An antibody Fv against CRISPR-associated endoribonuclease Cas2

The starting design was an antibody Fv that lay across strands of bacterial Cas2 and reached a neighbouring helix and loop.

Target sequence: MMVLVSYDVSTSSPGGDKRLRKVAKACRDLGQRVQFSVFEIEVDPAQWTALRQRLCDLIDPDIDSLRFYHLGAKWEARVEHVGAKPSLDLKGPLIF

Starting design: VH: EVQLQQSGAELVRPGSSVKISCKGSGYIFIRQFANWVKQRPGQGLEWIGQIHPLVGIINYNGKFKGKATLTADKSSSTAYMQLSSLTSEDSAVYFCASISKKVGTALAFWGQGTSVTVSS VL: DIVLTQSPASLTVSLGQRATISCRASESLLFLDDNDLHWYQQKPGQPPKLLIYRASNLASGIPARFSGSGSRTDFTLTINPVEADDVATYYCQQDKREPMTFGGGTKLEIK

A model of the two together, with the target as the first chain:
């Protein structure tokens, strides 16, 4: 299965740099960076379940956010959001 | 093989807008970030921003917010950049570029460029 | 913004000699054991062409006489031996931190 992981980790607070590195490292272990804060991850469902849980545990949901774009066949994509709600205009439109 | 075909040269007046296009090859193109880069005559390169045509993620260089607007049409495998309120500073060649999975974030594929000339 | 300073701005070498181009970053480009620094060649009237990615990896179809080295803030593109086809402008580029930025370029000429 193919997932784009987009993360927004606040580095303005103490520990933000460490959270950013841990999030990026977790994504890097299973995928490839395709943009500053976006990784493309190709894994089986068990690996995805483990990665998703690890990412959710690493962020501070009050100030950090995650978006998972589940890439389906051809033109299909589904989105899941975890954590703080940024303006959608900053990350573009949701696509279903 | 990824091929990026850009629209033709534009001669436009100050204060107007222009929209240039970058057509890629099918699903490979829409599943990758499309990047836009500016090069003024005899000068270096500036990154404008990027769009992911399939999922709609858009990132701008803050210098170009309000100047450039990125859109995409995934059904035609085409990315667009609109430049507004044109001045002579906007006269440049504009490139689209995309990454490949082999090289990661490096700009592996480039369009031929679109010349925009703003003249009174 | 991360500033990339290339030197020299212009370089003239003889055919068969070694060309060395420097790129210095205003902050470390090292992230998760990778240096997010890339090199491009641009000939007049053409788009840039990727030569080296992540400081030292040769891009597909690029001759082995091109090489990249360096880490953190100091990077080098080496062309050895220089051939007539290498007349171009060379740019470094970083994507560790938004916005992506390019060096000012180095123009290579043959004596």
């Amino acid at each position: 299965m193919m997932v784009l992981v987009s993360y927004d980790v606040s580095t303005s607070s103490p520990g933000g740099d460490k959270r950013l590195r841990k999030v990026a490292k977790a994504c890097r272990d299973l995928g490839q960076r395709v943009q500053f804060s976006v990784f493309e991850i190709e894994v089986d469902p068990a690996q995805w379940t483990a990665l998703r849980q690890r990412l959710c545990d690493l962020i501070d949901p009050d100030i950090d956010s995650l978006r998972f774009y589940h890439l389906g066949a051809k033109w299909e994509a589904r989105v899941e959001h975890v954590g703080a709600k940024p303006s959608l205009d900053l990350k573009g439109p949701l696509i279903f | 093989e990824v091929q990026l075909q850009q629209s033709g040269a534009e001669l436009v007046r100050p204060g107007s807008s222009v929209k240039i296009s970058c057509k890629g090859s099918g699903y490979i193109f829409i599943r990758q970030f499309a990047n836009w880069v500016k090069q003024r005559p005899g000068q270096g390169l500036e990154w404008i921003g990027q769009i992911h045509p399939l999922v709609g993620i858009i990132n701008y260089n803050g210098k170009f917010k309000g100047k450039a607007t990125l859109t995409a049409d995934k059904s035609s495998s085409t990315a667009y950049m609109q430049l507004s309120s044109l001045t002579s500073e906007d006269s440049a060649v504009y490139f689209c570029a995309s990454i490949s999975k082999k090289v990661g974030t490096a700009l592996a594929f480039w369009g031929q460029g679109t010349s925009v000339t703003v003249s009174s | 913004d991360i500033v990339l300073t290339q030197s020299p701005a212009s370089l003239t070498v003889s055919l068969g000699q070694r060309a060395t181009i420097s790129c210095r970053a205003s902050e470390s480009l090292l992230f998760l054991d990778d240096n997010d620094l890339h090199w491009y060649q641009q000939k007049p009237g053409q788009p840039p062409k990727l030569l080296i990615y992540r400081a030292s990896n040769l891009a597909s179809g690029i001759p082995a006489r091109f090489s990249g080295s360096g880490s953190r803030t100091d990077f080098t593109l080496t062309i050895n031996p220089v051939e007539a086809d290498d007349v171009a402008t060379y740019y470094c580029q970083q994507d560790k931190r938004e916005p992506m930025t390019f060096g000012g370029g180095t123009k290579l000429e043959i004596k």

No experimental measurements were used; all structures and binding effects were computational predictions. Binder residues carry HC or LC, for heavy or light chain, and unprefixed residues belong to the target. Numbering runs sequentially along each chain.

At the centre, HC F33 rested against V34, Q35 and V38. Other residues of the first two heavy-chain loops covered L4, Y69, K74 and W75, while light-chain aspartates paired with R28 and R33. This was our first working design.

The first candidate, HC Y27A + HC F33W, was predicted to weaken binding greatly. The CDR-H1 tyrosine had leaned on K74 and W75, whereas alanine made no lasting contact. Tryptophan kept V34 and Q35 but lost V38, so either mutation could have contributed.

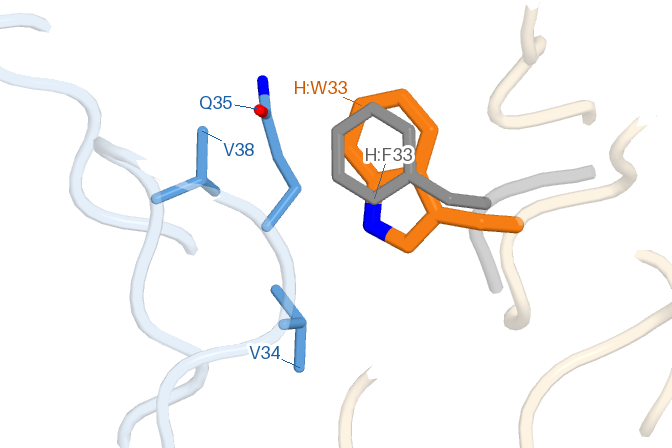
HC F33W beside V34, Q35 and V38, with the old side chain gray, the new one orange and target residues blue. These views use one predicted model apiece and draw its polar contacts as dashes; some don't hold up in repeat predictions, and the text doesn't count them.

Were the binder to take on HC Y27F + HC G104T + LC E98L, the predicted result would be little change in binding. Phenylalanine held K74 but not W75, threonine found no stable partner, and leucine gave up the glutamate's hydrogen bond to Q35. That bond and the tyrosine hydroxyl both seemed dispensable.

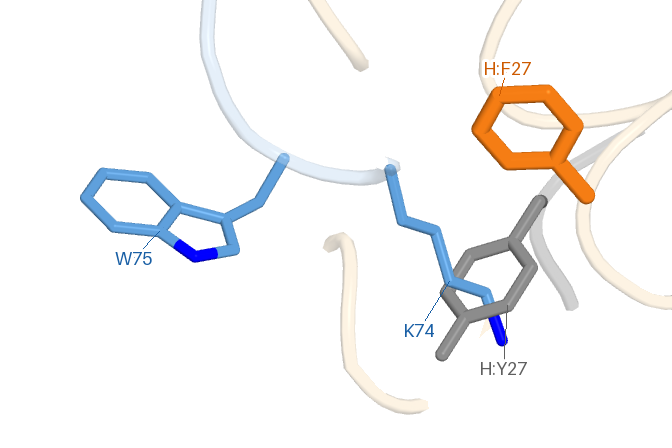
HC Y27F with target K74 and W75.

For HC F33W + HC T105V, predicted binding went down. Tryptophan still met V34, Q35 and V38, and valine met R33 and V34 as threonine had. These unchanged contacts did not explain the loss.

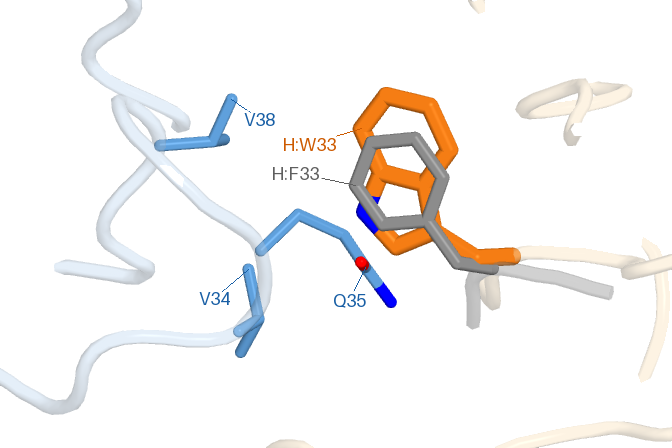
HC F33W with target V34, Q35 and V38.

HC Q32K + HC Q50S was predicted to strengthen binding. In CDR-H1, lysine replaced an unengaged glutamine and formed a salt bridge with E40. In CDR-H2, serine kept the hydrogen bond to Q35 with less bulk, perhaps making room: HC N35 and HC N59 now bonded to Q35, and HC W47 reached F36. This became the working design.

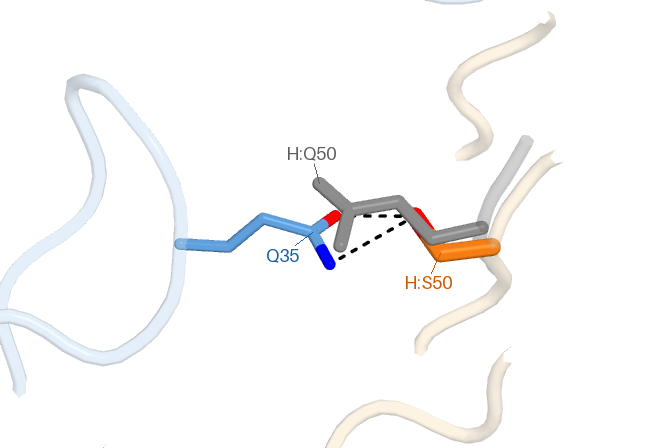
HC Q50S with target Q35.

With HC K101R + LC D36Y, the expected result was about the same binding. Arginine kept the CDR-H3 backbone hydrogen bond to Q32 but lost the salt bridge that lysine by then made with E42. In CDR-L1, tyrosine lay against R33 where aspartate had paired with its charge. Neither mutation was kept.

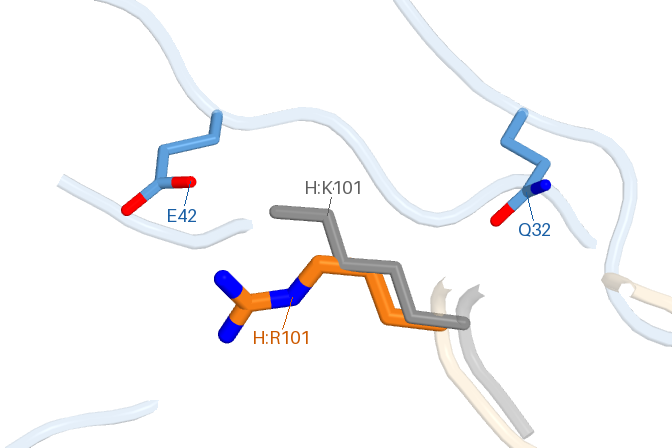
HC K101R with target Q32 and E42.

For LC D34E + LC D95W, predicted binding fell. Glutamate preserved the salt bridge to R28. Tryptophan in CDR-L3 kept the backbone bond to R33 and touched Q35, but surrendered the salt bridge to R33. Its bulk may have disturbed the centre, since HC N35 lost Q35 and HC W47 lost F36.

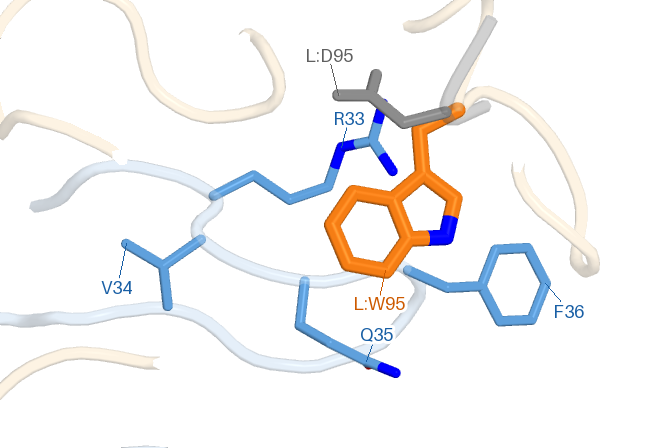
LC D95W with target R33, V34, Q35 and F36.

HC G104N + LC E98N was predicted to leave binding much as it was. Where glycine had only grazed the target, asparagine rested on Q32 and bonded to the R33 backbone. LC N98 stayed against F36. The added contacts brought no evident benefit.

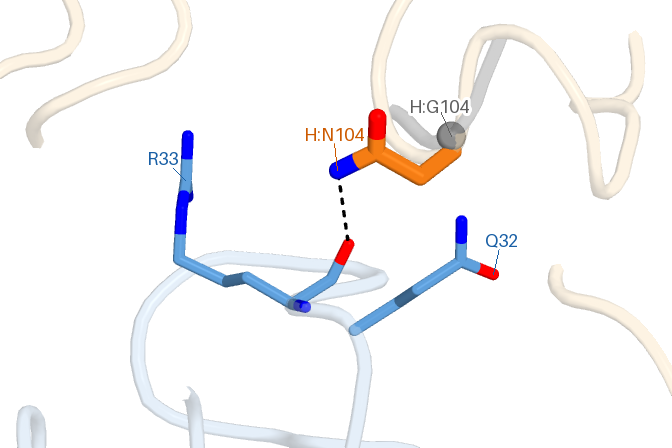
HC G104N with target Q32 and R33.

Were the binder to adopt HC I30F + LC D34N, we would expect essentially unchanged binding. Phenylalanine took over isoleucine's contact with W75, while asparagine gave up the salt bridge to R28. That charge pair appeared expendable, unless the new ring compensated.

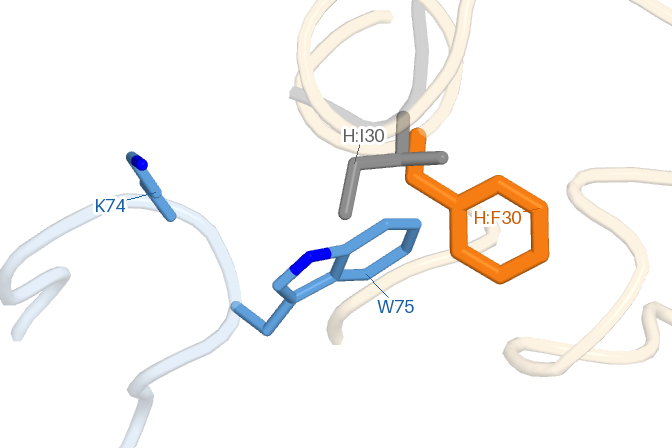
HC I30F with target K74 and W75.

With HC S50Y + HC T105Y, computed binding went down. HC Y50 pressed on Q35 without serine's hydrogen bond. HC Y105 bonded to Q32 and E40 but left R33, and the salt bridge from HC K32 to E40 disappeared, as did the contact of HC W47 with F36. The two rings probably crowded the centre.

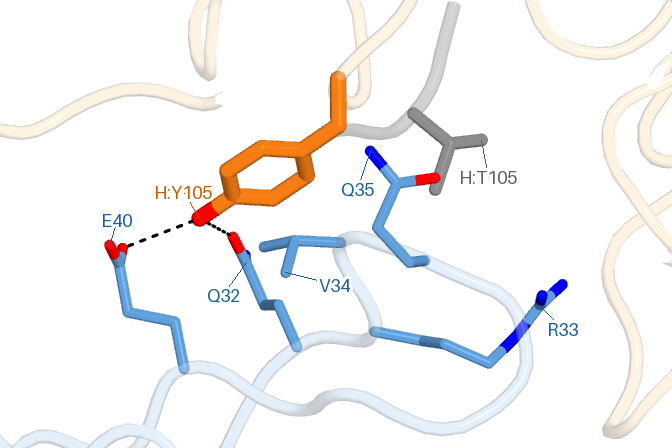
HC T105Y with target Q32, R33, V34, Q35 and E40.

HC L54F + LC D95N was predicted to make little difference to binding. Phenylalanine extended leucine's contact with W75 and A77 to L71, K74 and E76, but HC Y27 lost W75 and HC R31 lost its bond to K74. Asparagine retained the backbone bond to R33 without the salt bridge, suggesting that this charge was not essential.

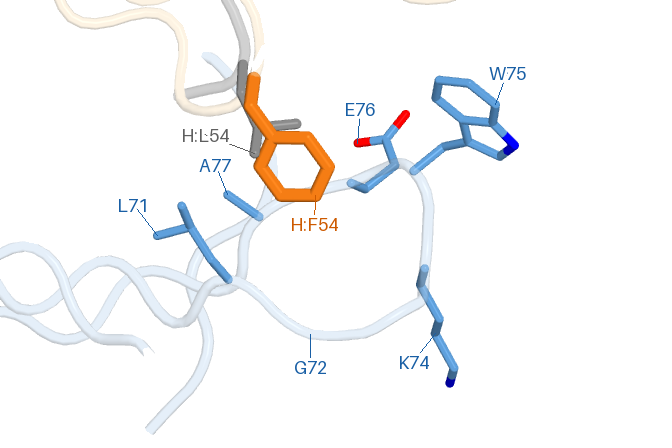
HC L54F with target L71, G72, K74, W75, E76 and A77.

Were the binder to carry HC R31L + HC F33N, the predicted result would be a loss of binding. Arginine had touched L71 and bonded to the G72 and K74 backbone, and leucine did neither. Asparagine bonded to the V34 backbone but gave up the ring's packing on V34 and V38. The binder shifted, and HC Y27 came away from K74 and W75.

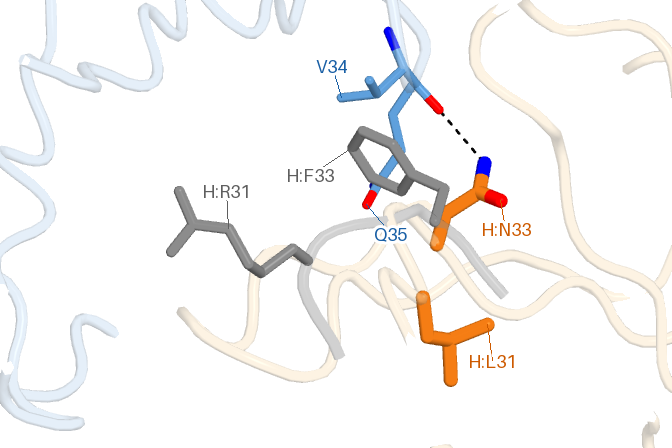
HC R31L + HC F33N with target V34 and Q35, the old binder laid onto the new pose.

For HC L107M + LC D36Y, predicted binding went up. Tyrosine again exchanged the salt bridge to R33 for packing, plausibly because a ring can lie along arginine's flat end. Neither leucine nor methionine in CDR-H3 engaged the target, so any effect there was presumably indirect. Since LC D36Y had appeared in a neutral candidate, the credit remained uncertain. Both entered the working design.

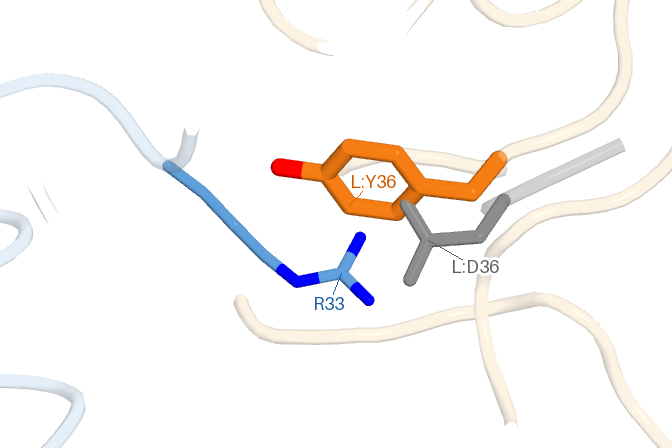
LC D36Y with target R33.

HC G104N + LC E98P was predicted to weaken binding sharply. Asparagine again bonded to the R33 backbone and proline still touched F36, yet the distant HC R31 lost L71, G72 and K74. HC G104N had been tolerated earlier, which cast suspicion on proline constraining CDR-L3, although the background had also changed.

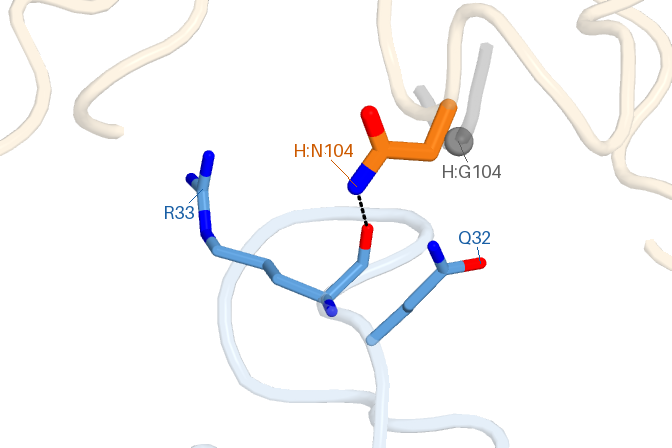
HC G104N with target Q32 and R33.

With HC I99V + HC K101Y + LC Y36F, the expected result was weaker binding. The shorter valine no longer reached V34. Tyrosine kept the backbone bond to Q32 but lost the salt bridge to E42, and HC K32 lost E40. Phenylalanine still lay on R33, so the heavy-chain mutations seemed the likelier cause.

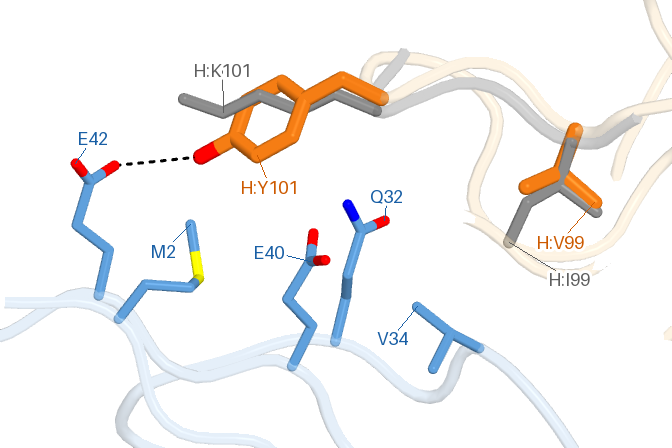
HC K101Y + HC I99V with target M2, Q32, V34, E40 and E42.

For HC F33R + LC D34G, predicted binding dropped steeply. The complex could not be modelled reliably, so no new contacts could be read. The mutations removed the ring on V34, Q35 and V38 and the salt bridge to R28. Because that bridge had seemed expendable, a charge on the largely nonpolar patch was the stronger suspect.

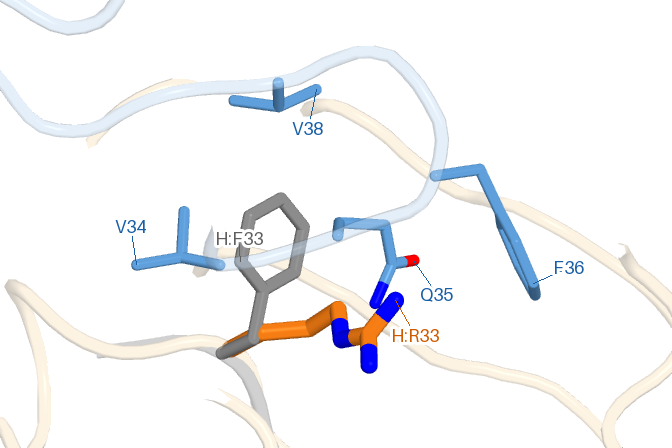
HC F33R with target V34, Q35, F36 and V38, the variant laid onto the earlier design's pose.

HC K101R + HC K102E + LC K96T was predicted to strengthen binding. This time arginine kept both the bond to Q32 and the salt bridge to E42. Glutamate only brushed Q32, as lysine had, and threonine lost a backbone bond to R33. These contacts did not explain the gain, though less positive charge near R33 might have helped. All three joined the working design.

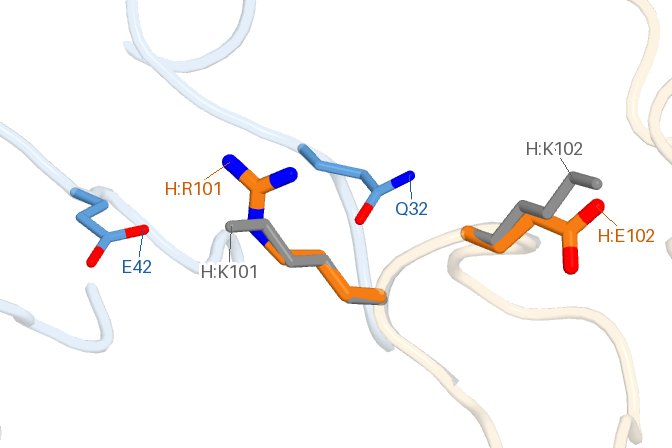
HC K101R + HC K102E with target Q32 and E42.

Were the binder to take on LC L32Q + LC R97Y, the predicted result would be poorer binding. Glutamine kept leucine's contacts with A24, K25 and R28 and added a bond to the R21 backbone, while tyrosine, like arginine, only skimmed F36. The contacts gave no clear reason, but this helix face may prefer a nonpolar partner.

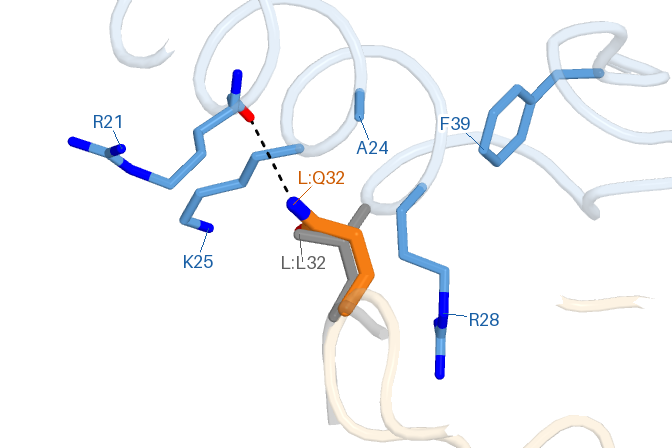
LC L32Q with target R21, A24, K25, R28 and F39.

For HC G104Y + LC Y36T, computed binding declined. The new CDR-H3 tyrosine settled on Q32, while HC K32 lost its salt bridge to E40. Threonine scarcely reached R33, where the ring had lain. Either crowding or lost packing could have been responsible.

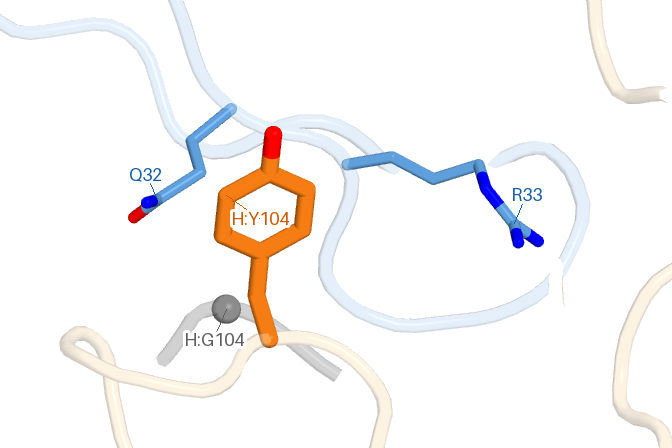
HC G104Y with target Q32 and R33.

The best design overall therefore carried HC Q32K + HC Q50S + HC K101R + HC K102E + HC L107M + LC D36Y + LC K96T. Its interface was modelled with confidence, and its predicted binding was far better than at the start.

Final design: VH: EVQLQQSGAELVRPGSSVKISCKGSGYIFIRKFANWVKQRPGQGLEWIGSIHPLVGIINYNGKFKGKATLTADKSSSTAYMQLSSLTSEDSAVYFCASISREVGTAMAFWGQGTSVTVSS VL: DIVLTQSPASLTVSLGQRATISCRASESLLFLDDNYLHWYQQKPGQPPKLLIYRASNLASGIPARFSGSGSRTDFTLTINPVEADDVATYYCQQDTREPMTFGGGTKLEIK

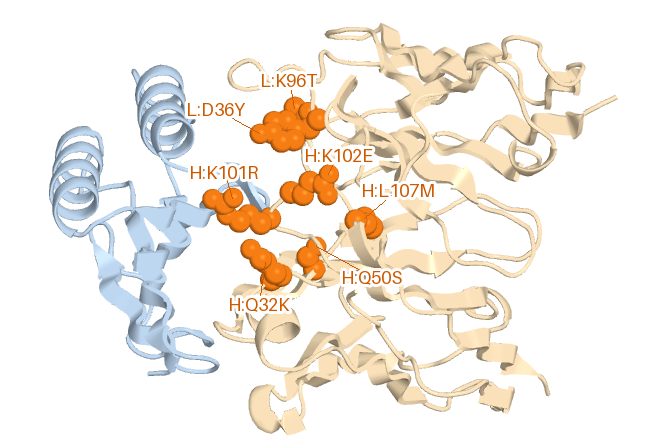
The whole final complex, with the target pale blue, the binder pale orange and side chains that differ from the start as orange spheres.

Because mutations always came in groups, the lessons for single positions remained inferences. At the centre, the predictions favored phenylalanine at HC 33 and isoleucine at HC 99 over V34, a small hydrogen-bonding residue at HC 50 facing Q35, and positive side chains at HC 32 and HC 101 facing E40 and E42. Around R33 they favored an aromatic ring at LC 36, aspartate or asparagine at LC 95, and fewer nearby lysines. At the edges they favored a ring at HC 27 against K74, arginine at HC 31 along the G72 and K74 backbone, nonpolar cover for W75, and leucine at LC 32 on the helix.

The predictions argued against replacing HC F33, putting proline at LC 98, or adding large rings at HC 50, HC 104, HC 105 or LC 95. Extra contacts offered little when they came at the cost of the salt bridge to E40 or the hold on the loop around K74.